Q: The target is a UPF0033 domain-containing protein from Hyphomicrobiales: MFGIIMNSHKIDVSGYNCPIPVLKIKKAVKTLKKGERLKIIATDPMIKIDLPTFCRESNCKLIYIKDTEESIFCEIQVL

The starting binder is a nanobody, numbered sequentially along its chain: QVQLVESGGGLVQAGGSLRLSCAASGFTSGILAMAWFRRAPGKEREFVAAIDWSSGKTFYTDSVKGRFTISRDHAKNTVSLQMNSLRPEDTAVYYCAAAANGYDSSGPYVDFYWGQGTRVTVSA

The two are predicted to dock like this:
């Protein structure tokens, strides 16, 4: 009996600046089903404002934003 | 309880200046960024300026570049918006916003908070 394994979805928006990262994330989320998660790699600190705003408007849960010296790692879940 | 309290709004003539302030309280740690948004009558809320909390890097919408300056006092958890060369189209309710990390039984999460707003009116 095969279980359903939920695949991890990823998008890399490094090197892009506002508004491009959230536009790309919006497009990626359209292909996701309820409960699926999207892992995001970004470099524009504006994502710390744009992503929470997007999540509130798009019924997504923002799981984390982890700021490192080189990249900003985020994860959202479609509700 | 997390609160964002704006102050400094008012009536000013075109070409004038105002300084908005936002005091953040109830955050234990983990503020990621703070920002100002505004909503003009009959319009949607729009981004104005943001500051990355750790690095202090600033961001502005094009229509305010060179006129508005966002700054932070890291020790007091306050953000300010110095608004110079004000125009009638800057008339709006200005909202402070903050993104911050949190944790609960399901693990980490990010919250986004709004203040109640402060009105800025710029007369011709």
């Amino acid at each position: 009996m095969f279980g359903i394994i939920m695949n991890s979805h990823k998008i890399d928006v490094s090197g892009y600046n506002c508004p491009i990262p959230v536009l790309k994330i919006k497009k990626a989320v359209k292909t996701l089903k309820k409960g699926e998660r999207l892992k995001i790699i970004a470099t524009d600190p504006m994502i710390k404002i744009d992503l929470p705003t997007f999540c509130r408007e798009s019924n997504c849960k923002l799981i984390y934003i982890k700021d490192t010296e080189e990249s900003i790692f985020c994860e959202i879940q479609v509700l | 309880q997390v609160q964002l309290v704006e102050s400094g709004g008012g009536l000013v003539q075109a070409g004038g200046s105002l300084r908005l302030s936002c005091a953040a309280s109830g955050f234990t740690s983990g503020i990621l960024a703070m920002a100002w948004f505004r909503r003009a009558p009959g319009k949607e809320r729009e981004f104005v300026a943001a500051i990355d909390w750790s690095s202090g890097k600033t961001f502005y919408t094009d229509s305010v570049k060179g006129r508005f300056t966002i700054s932070r006092d890291h020790a007091k958890n306050t953000v300010s918006l110095q608004m110079n060369s004000l125009r009638p189209e800057d008339t709006a309710v200005y909202y402070c916003a903050a993104a911050a990390n949190g944790y609960d039984s399901s693990g980490p999460y990010v919250d986004f908070y709004w203040g109640q707003g402060t009105r800025v009116t710029v007369s011709a």

A: All structures and binding outcomes here are computed predictions, not measurements.

Q: Binder Ala35, in CDR1, rests against Ile49 on a target helix. Could Ala35Leu weaken the interaction?

A: Yes, it is predicted to weaken it greatly, leaving no reliable binding pose. Alanine's methyl group probably fits a space beside Ile49 that is too tight for leucine. The starting sequence remains the working design.

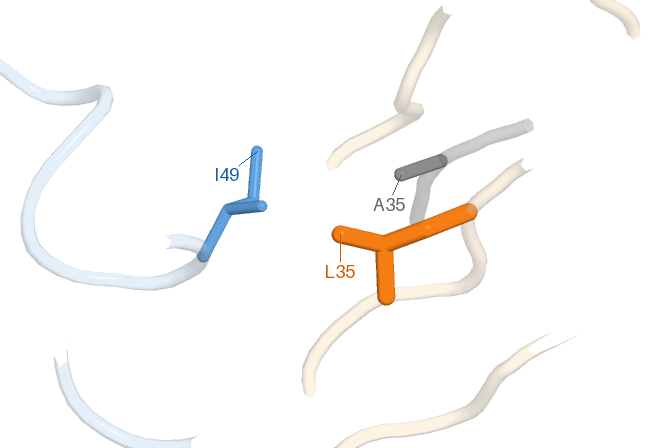
Ala35Leu beside target Ile49, with the old side chain in gray, the new one in orange and the target in blue. Dashes in these pictures mark polar contacts in a single prediction; the description keeps to bonds found in a majority of the models.

Q: Binder Phe59 in CDR2 lies against target Pro45 and Met46, while Ala99 in CDR3 grazes target Lys48 and Pro52. Verdict on Phe59Tyr/Ala99Trp?

A: Strongly detrimental in the prediction, so neither is kept. The mutant cannot be placed with confidence. Tryptophan may crowd the helix, or tyrosine's hydroxyl may suit the nonpolar patch poorly, but the pair does not separate these effects.

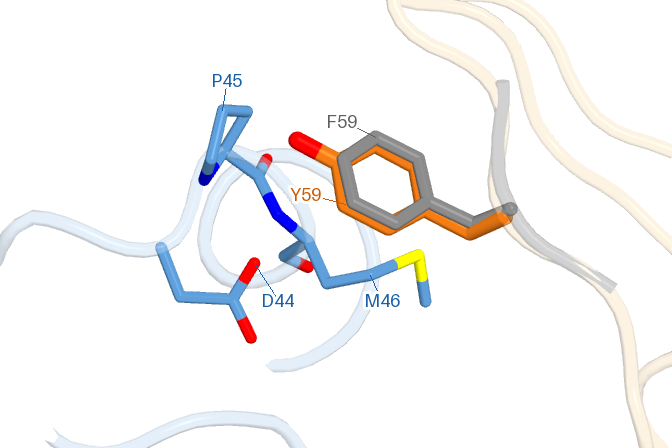
Phe59Tyr laid onto the earlier design's pose, near target Asp44, Pro45 and Met46.

Q: Binder Ser54 in CDR2 lightly touches target Lys48 and Asp67. Val110 in CDR3 sits against target strand residues Leu62, Tyr64 and Ile65, with a backbone hydrogen bond to Leu62. Does Ser54Glu/Val110Trp lose or gain affinity?

A: It loses a great deal of predicted affinity and is set aside. No dependable pose emerges. Glutamate could repel target Asp67, and tryptophan could be too large for the strand surface; either might be responsible.

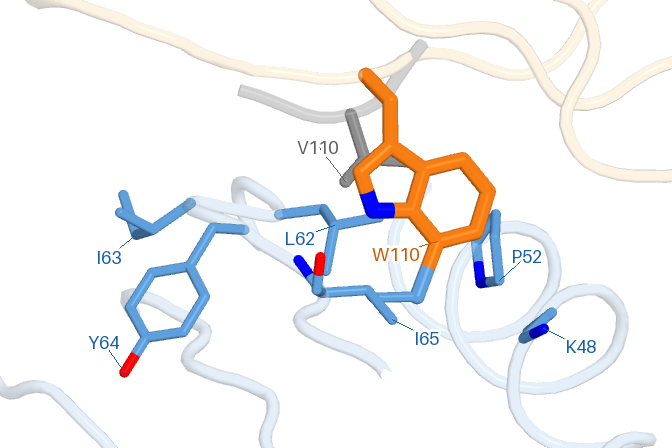
Val110Trp with target Lys48, Pro52 and Leu62 through Ile65.

Q: Binder Leu32 in CDR1 contacts target Ile65. Does Leu32Asp make the binder less effective?

A: Yes, it is predicted to be far less effective, with no settled pose. Aspartate puts a charge against a hydrophobic side chain, where giving up water would probably be costly. Leu32 stays.

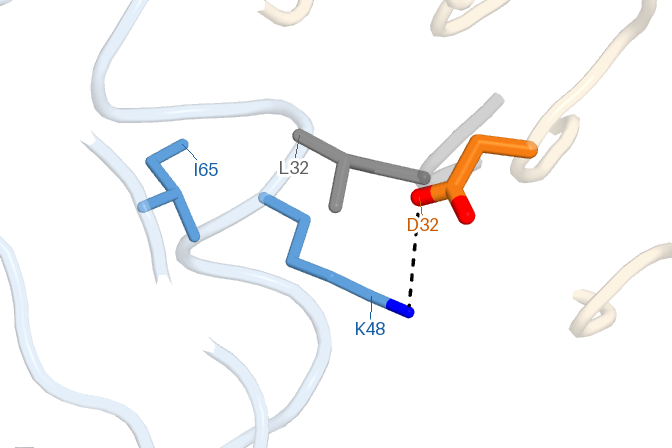
Leu32Asp near target Lys48 and Ile65.

Q: Binder Phe112 in CDR3 leans on target helix residues Ile49, Pro52 and Arg56. Tell me whether Phe112Leu affects binding.

A: It seems to: predicted binding improves greatly. Leucine packs against only Pro52 of those residues, but binder Ala33 gains contact with target Lys48, and binder Ser106 makes a backbone hydrogen bond to target Lys61. The smaller side chain may let the surrounding loops settle more favorably. Phe112Leu enters the working design.

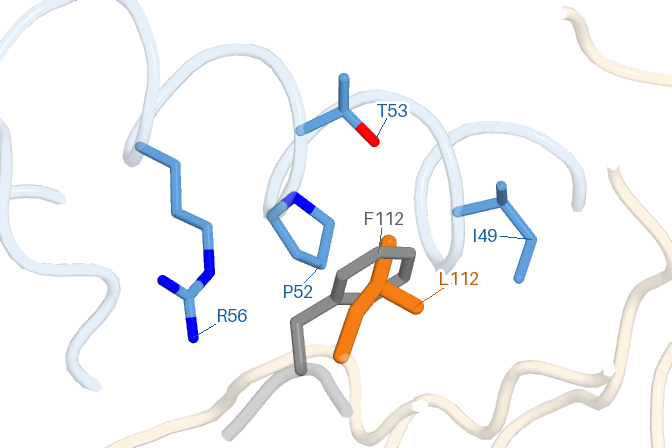
Phe112Leu with target Ile49, Pro52, Thr53 and Arg56.

Q: Binder Ala50 in CDR2 only just reaches target Met46 and Ile49. Could Ala50Leu weaken the interaction?

A: Unlikely; predicted binding stays similar. Leucine now rests on both residues, but binder Ala33 loses contact with target Ile49, and binder Ser54 loses the hydrogen bond it makes to target Asp67 in the working design. The gains and losses may cancel, and Ala50 is retained.

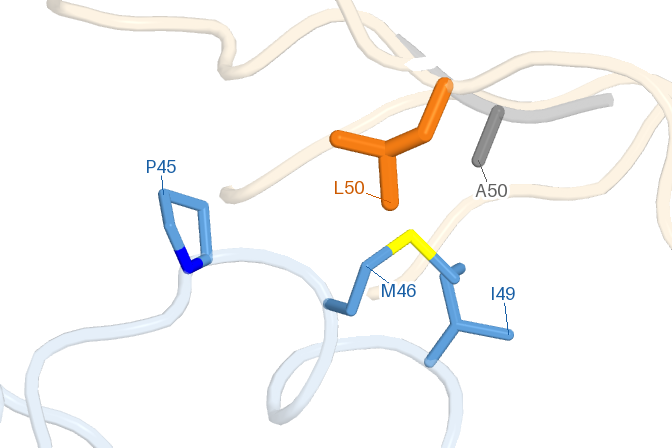
Ala50Leu near target Pro45, Met46 and Ile49.

Q: Binder Phe59 covers target Pro45 and Met46, and Gly107 in CDR3 brushes target Lys61. Verdict on Phe59Tyr/Gly107Gln?

A: Highly detrimental as modelled, so the working design is unchanged. There is no trustworthy pose to inspect. Both mutants carrying Phe59Tyr fare badly, which casts suspicion on the hydroxyl, but neither isolates it. The loop may also need glycine's backbone freedom.

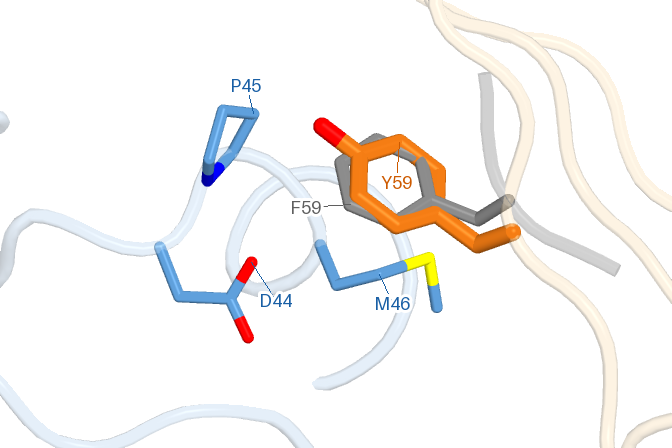
Phe59Tyr beside target Asp44, Pro45 and Met46.

Q: Binder Ser54 hydrogen-bonds to target Asp67, and binder Leu112 touches target Pro52. Does Ser54Gly/Leu112Tyr lose or gain affinity relative to the working design?

A: Its predicted affinity falls sharply, and it is dropped. Its position on the target is uncertain. Tyrosine restores an aromatic ring where removing one helped, which is a plausible cause, though glycine also removes a hydroxyl and may loosen CDR2.

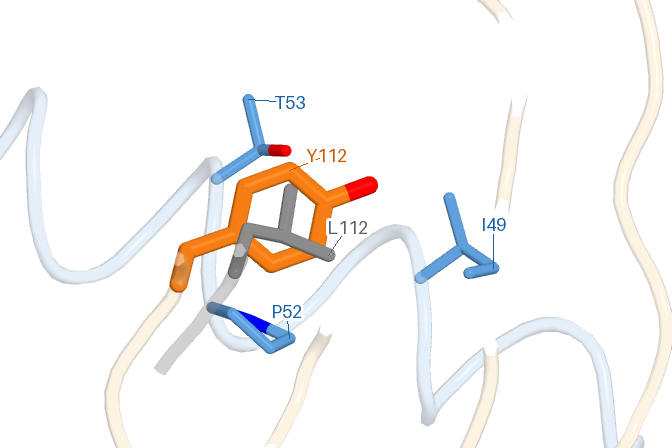
Leu112Tyr with target Ile49, Pro52 and Thr53.

Q: Binder Asp52 in CDR2 touches target Pro45 and forms a salt bridge with target Lys48, but lies near the like charge of target Asp67. Does Asp52Tyr make the binder less effective?

A: Yes, much less effective in the prediction, with no clear docking arrangement. Any relief from repulsion is probably outweighed by losing the salt bridge or having to fit a large ring. Asp52 stays.

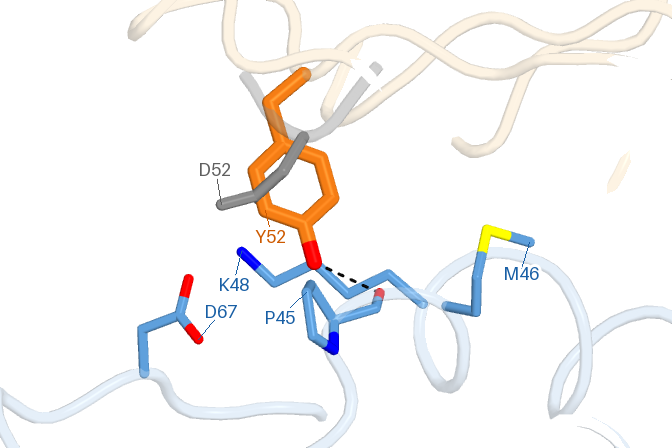
Asp52Tyr among target Pro45, Met46, Lys48 and Asp67.

Q: Binder Ala33 in CDR1 sits against target Lys48 and Ile49, and binder Val110 against target Leu62, Tyr64 and Ile65. Could Ala33Leu/Val110Leu weaken the interaction?

A: Yes, it is expected to weaken it severely, and neither substitution is kept. The mutant has no convincing pose. Leucine may overfill the space between position 33 and the helix, although a cost at position 110 cannot be excluded.

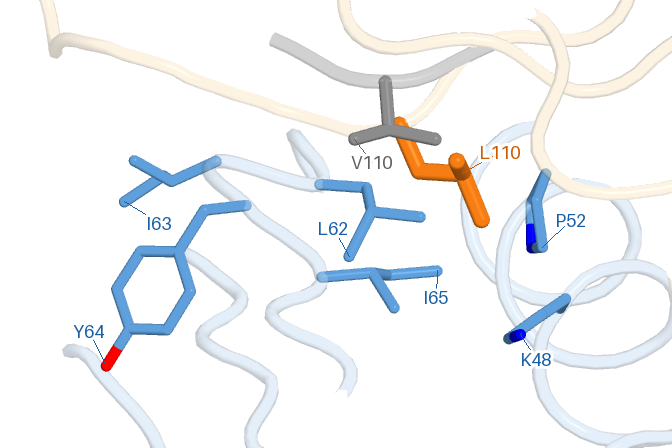
Val110Leu laid onto the earlier design's pose, with target Lys48, Pro52 and Leu62 through Ile65.

Q: Binder Asp52 pairs with target Lys48, and binder Leu112 meets target Pro52. Verdict on Asp52Pro/Leu112Gly?

A: Very detrimental by prediction, so both residues stay as they are. The complex is too uncertain to read contacts from. Proline removes the charge and constrains the backbone, while glycine removes a hydrophobic side chain, and either could cause the loss.

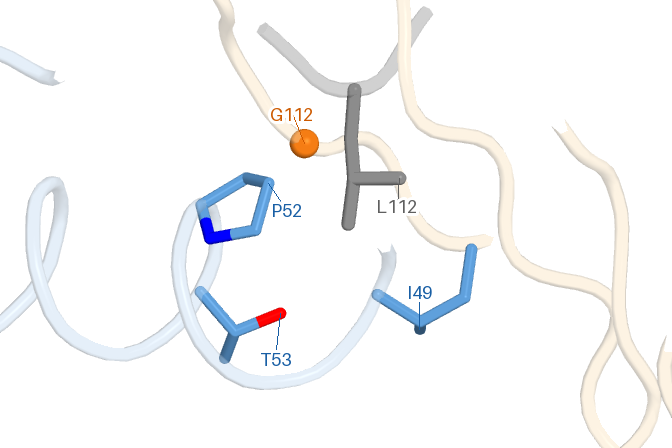
Leu112Gly near target Ile49, Pro52 and Thr53.

Q: In the working design, binder Ala99 makes only glancing contact with target Lys48 and Ile49. Tell me whether Ala99Phe affects binding.

A: It seems to: computed binding weakens greatly, and no pose is well supported. Together with the earlier mutant containing Ala99Trp, this suggests there is little room here. Light contact need not mean there is a cavity to fill. The substitution is discarded.

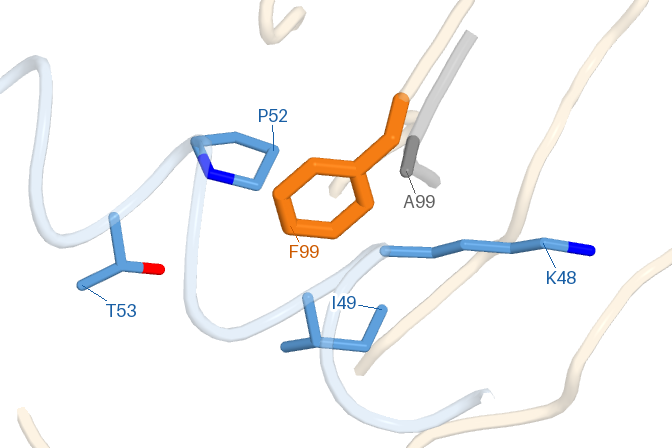
Ala99Phe with target Lys48, Ile49, Pro52 and Thr53.

Q: Binder Val110 contacts target Leu62, Tyr64 and Ile65 and bonds to the Leu62 backbone. Does Val110Phe alone make the binder less effective?

A: No, it is predicted to be about equally effective. Phenylalanine keeps those interactions and also reaches target Lys48 and Pro52. Binder Leu32 and Ala99 gain contact with Lys48, and binder Asn101 bonds to the target Ile65 backbone. However, binder Ala33 and Ala35 both lose contact with target Ile49, which may offset the gains. An aromatic ring can apparently fit here, but the working design keeps valine.

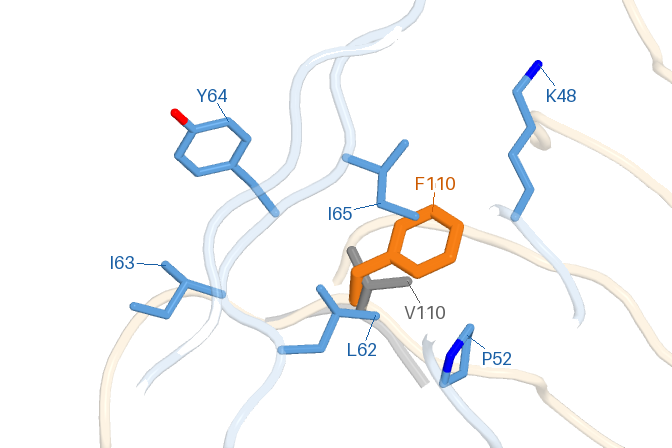
Val110Phe beside target Lys48, Pro52 and Leu62 through Ile65.

Q: Binder Ala35 touches target Ile49, and binder Ser54 bonds to target Asp67. Does Ala35Ile/Ser54His lose or gain affinity?

A: It loses predicted affinity by a wide margin and is not carried forward. No reliable pose is found. Crowding at position 35 would agree with the Ala35Leu result, though histidine may add its own penalty.

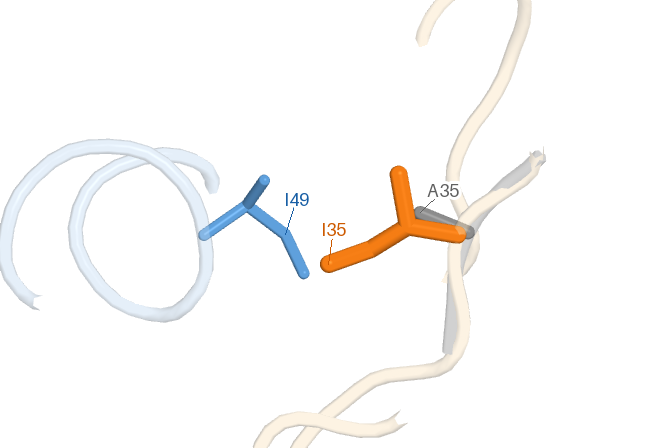
Ala35Ile laid onto the earlier design's pose, next to target Ile49.

Q: Binder Ala99 skims target Lys48 and Ile49, while Asn101, also in CDR3, has no consistent contact with the target. Could Ala99Ser/Asn101Gln weaken the interaction?

A: Unlikely; it is predicted to strengthen it. Ser99 hydrogen-bonds to the backbone of target Lys48. Gln101 bonds to the backbone of target Ile63 and Ile65 and lies against Tyr64. Binder Leu32 also gains contact with target Lys48, and binder Tyr109 pairs backbone to backbone with target Ile63.

Serine adds a hydroxyl with little bulk, and glutamine's extra methylene probably brings its amide within reach of the strand. Their separate contributions are unknown, and both join Phe112Leu in the working design.

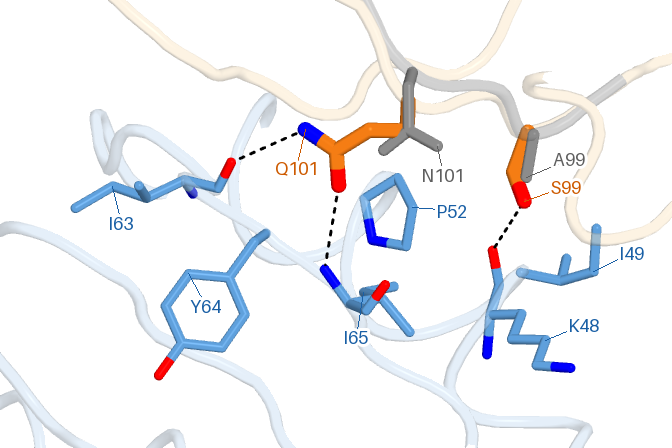
Ala99Ser/Asn101Gln with target Lys48, Ile49, Pro52, Ile63, Tyr64 and Ile65.

Q: Binder Asp111 in CDR3 forms a salt bridge with target Arg56. Verdict on Asp111Trp?

A: Strongly detrimental to predicted binding, with the binder's placement left in doubt. Tryptophan cannot supply the negative charge that complements arginine, and its bulk may disturb the loop. Asp111 stays.

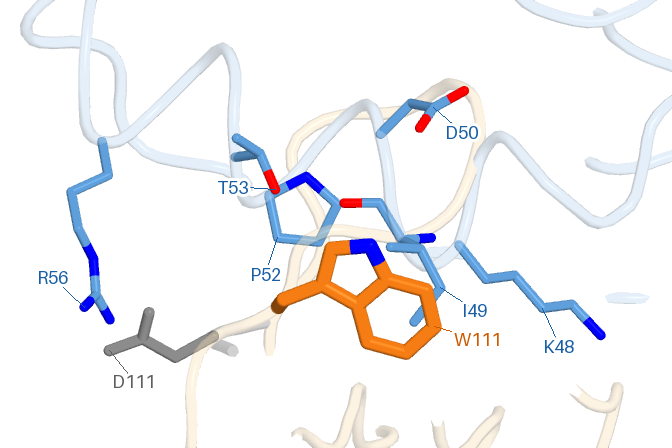
Asp111Trp laid onto the earlier design's pose, with target residues including Pro52, Thr53 and Arg56.

Q: Binder Pro108 in CDR3 rests on target Ile63, near binder Val110's contacts with target Leu62, Tyr64 and Ile65. Does Pro108Ile/Val110Met lose or gain affinity?

A: It loses heavily in modelled affinity and is rejected. Ile108 makes no lasting contact, and Met110 touches only Leu62, without the backbone bond. Binder Gln101 also loses its hydrogen bonds to the strand and its contact with target Tyr64. The loop seems to slip from the strand, perhaps because it needs proline's rigidity or because methionine fits poorly.

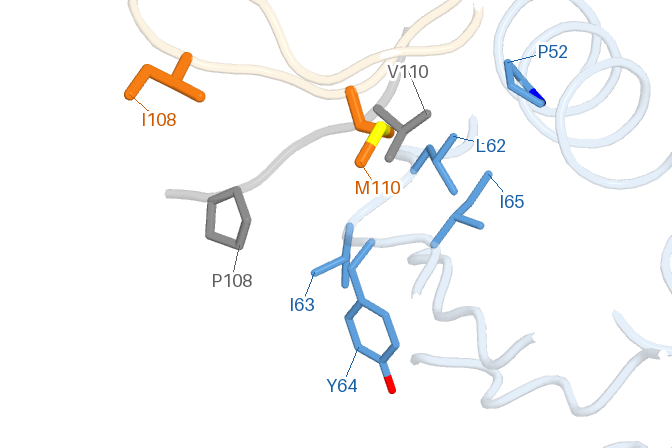
Pro108Ile/Val110Met with target Pro52 and Leu62 through Ile65.

Q: Returning to binder Asp111, the charge partner of target Arg56, does Asp111Tyr make the binder less effective?

A: Yes, it is computed to be far less effective, with no well-defined pose. Both aromatic replacements fare badly, which suggests the salt bridge matters, although neither separates lost charge from added bulk. The working design keeps aspartate.

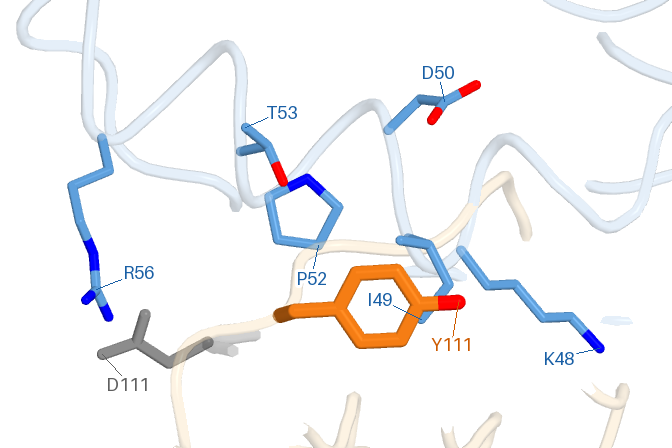
Asp111Tyr laid onto the earlier design's pose, with target residues including Pro52, Thr53 and Arg56.

Q: Binder Ala35 meets target Ile49, and binder Ser54 hydrogen-bonds to target Asp67. Tell me whether Ala35Ser/Ser54Asp affects binding.

A: It seems to: predicted binding weakens, though less drastically than with Ala35Ile/Ser54His. Ser35 still touches Ile49, but Asp54 has no stable target contact, and binder Asp52 loses contact with target Pro45. Repulsion between the new aspartate and Asp67 is plausible, as is a cost for placing serine's hydroxyl against isoleucine. Neither substitution is kept.

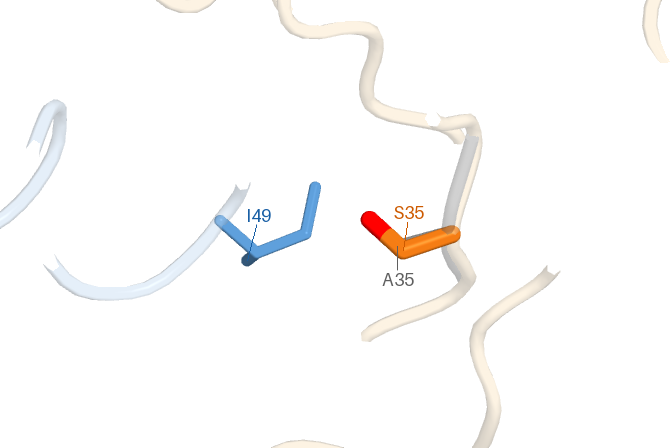
Ala35Ser beside target Ile49.

Q: Which design comes out best overall?

A: The one carrying Ala99Ser/Asn101Gln/Phe112Leu. It is predicted to bind far better than the starting nanobody, and its interface is modelled with confidence.

Its sequence is: QVQLVESGGGLVQAGGSLRLSCAASGFTSGILAMAWFRRAPGKEREFVAAIDWSSGKTFYTDSVKGRFTISRDHAKNTVSLQMNSLRPEDTAVYYCAASAQGYDSSGPYVDLYWGQGTRVTVSA

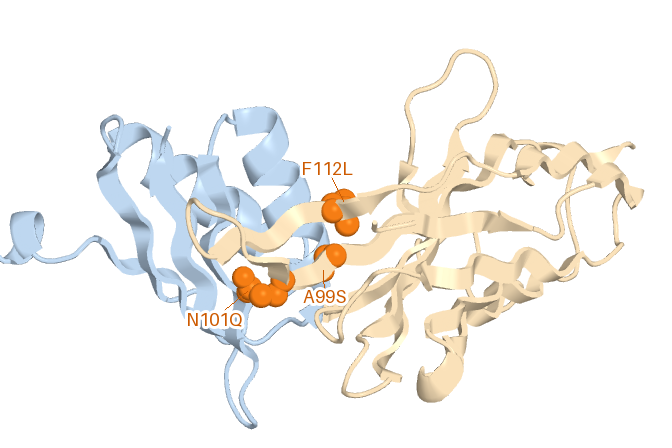
The whole final complex, with the target in pale blue, the binder in pale orange and the side chains of Ala99Ser/Asn101Gln/Phe112Leu as orange spheres.

Q: What does this target want from a binder?

A: The predictions favor a close hydrophobic fit over the target helix. Binder Phe59 covers target Pro45 and Met46, framework Phe47 also meets Met46, and binder Ala33, Ala35 and framework Phe37 gather around target Ile49. Small side chains are favored at binder positions 35 and 99, with Ser99 able to bond to the helix backbone. At position 112, leucine is much preferred to phenylalanine, and in the final design its contact is a backbone hydrogen bond to target Arg56.

Along the target strand from Leu62 to Ile65, they favor hydrogen bonds to the backbone, supplied by the binder's Gln101 side chain and the backbones of Tyr109 and Val110. Binder Leu32, Pro108 and Val110 add nonpolar contact, and phenylalanine is tolerated at 110 without a clear gain. They also favor keeping binder Asp52 and Asp111 opposite target Lys48 and Arg56. Binder Ser54 suits target Asp67, although its replacements appear only in pairs and its hydrogen bond may be dispensable.

The predictions argue against bulk at binder positions 35 and 99, a negative charge at 32, and aromatic rings in place of either salt-bridging aspartate. Less certainly, they disfavor an acid at 54, tyrosine at 59, and substitutions that loosen CDR3 from the strand. Larger hydrophobic side chains bring no predicted benefit here when their new contacts come at the expense of existing ones.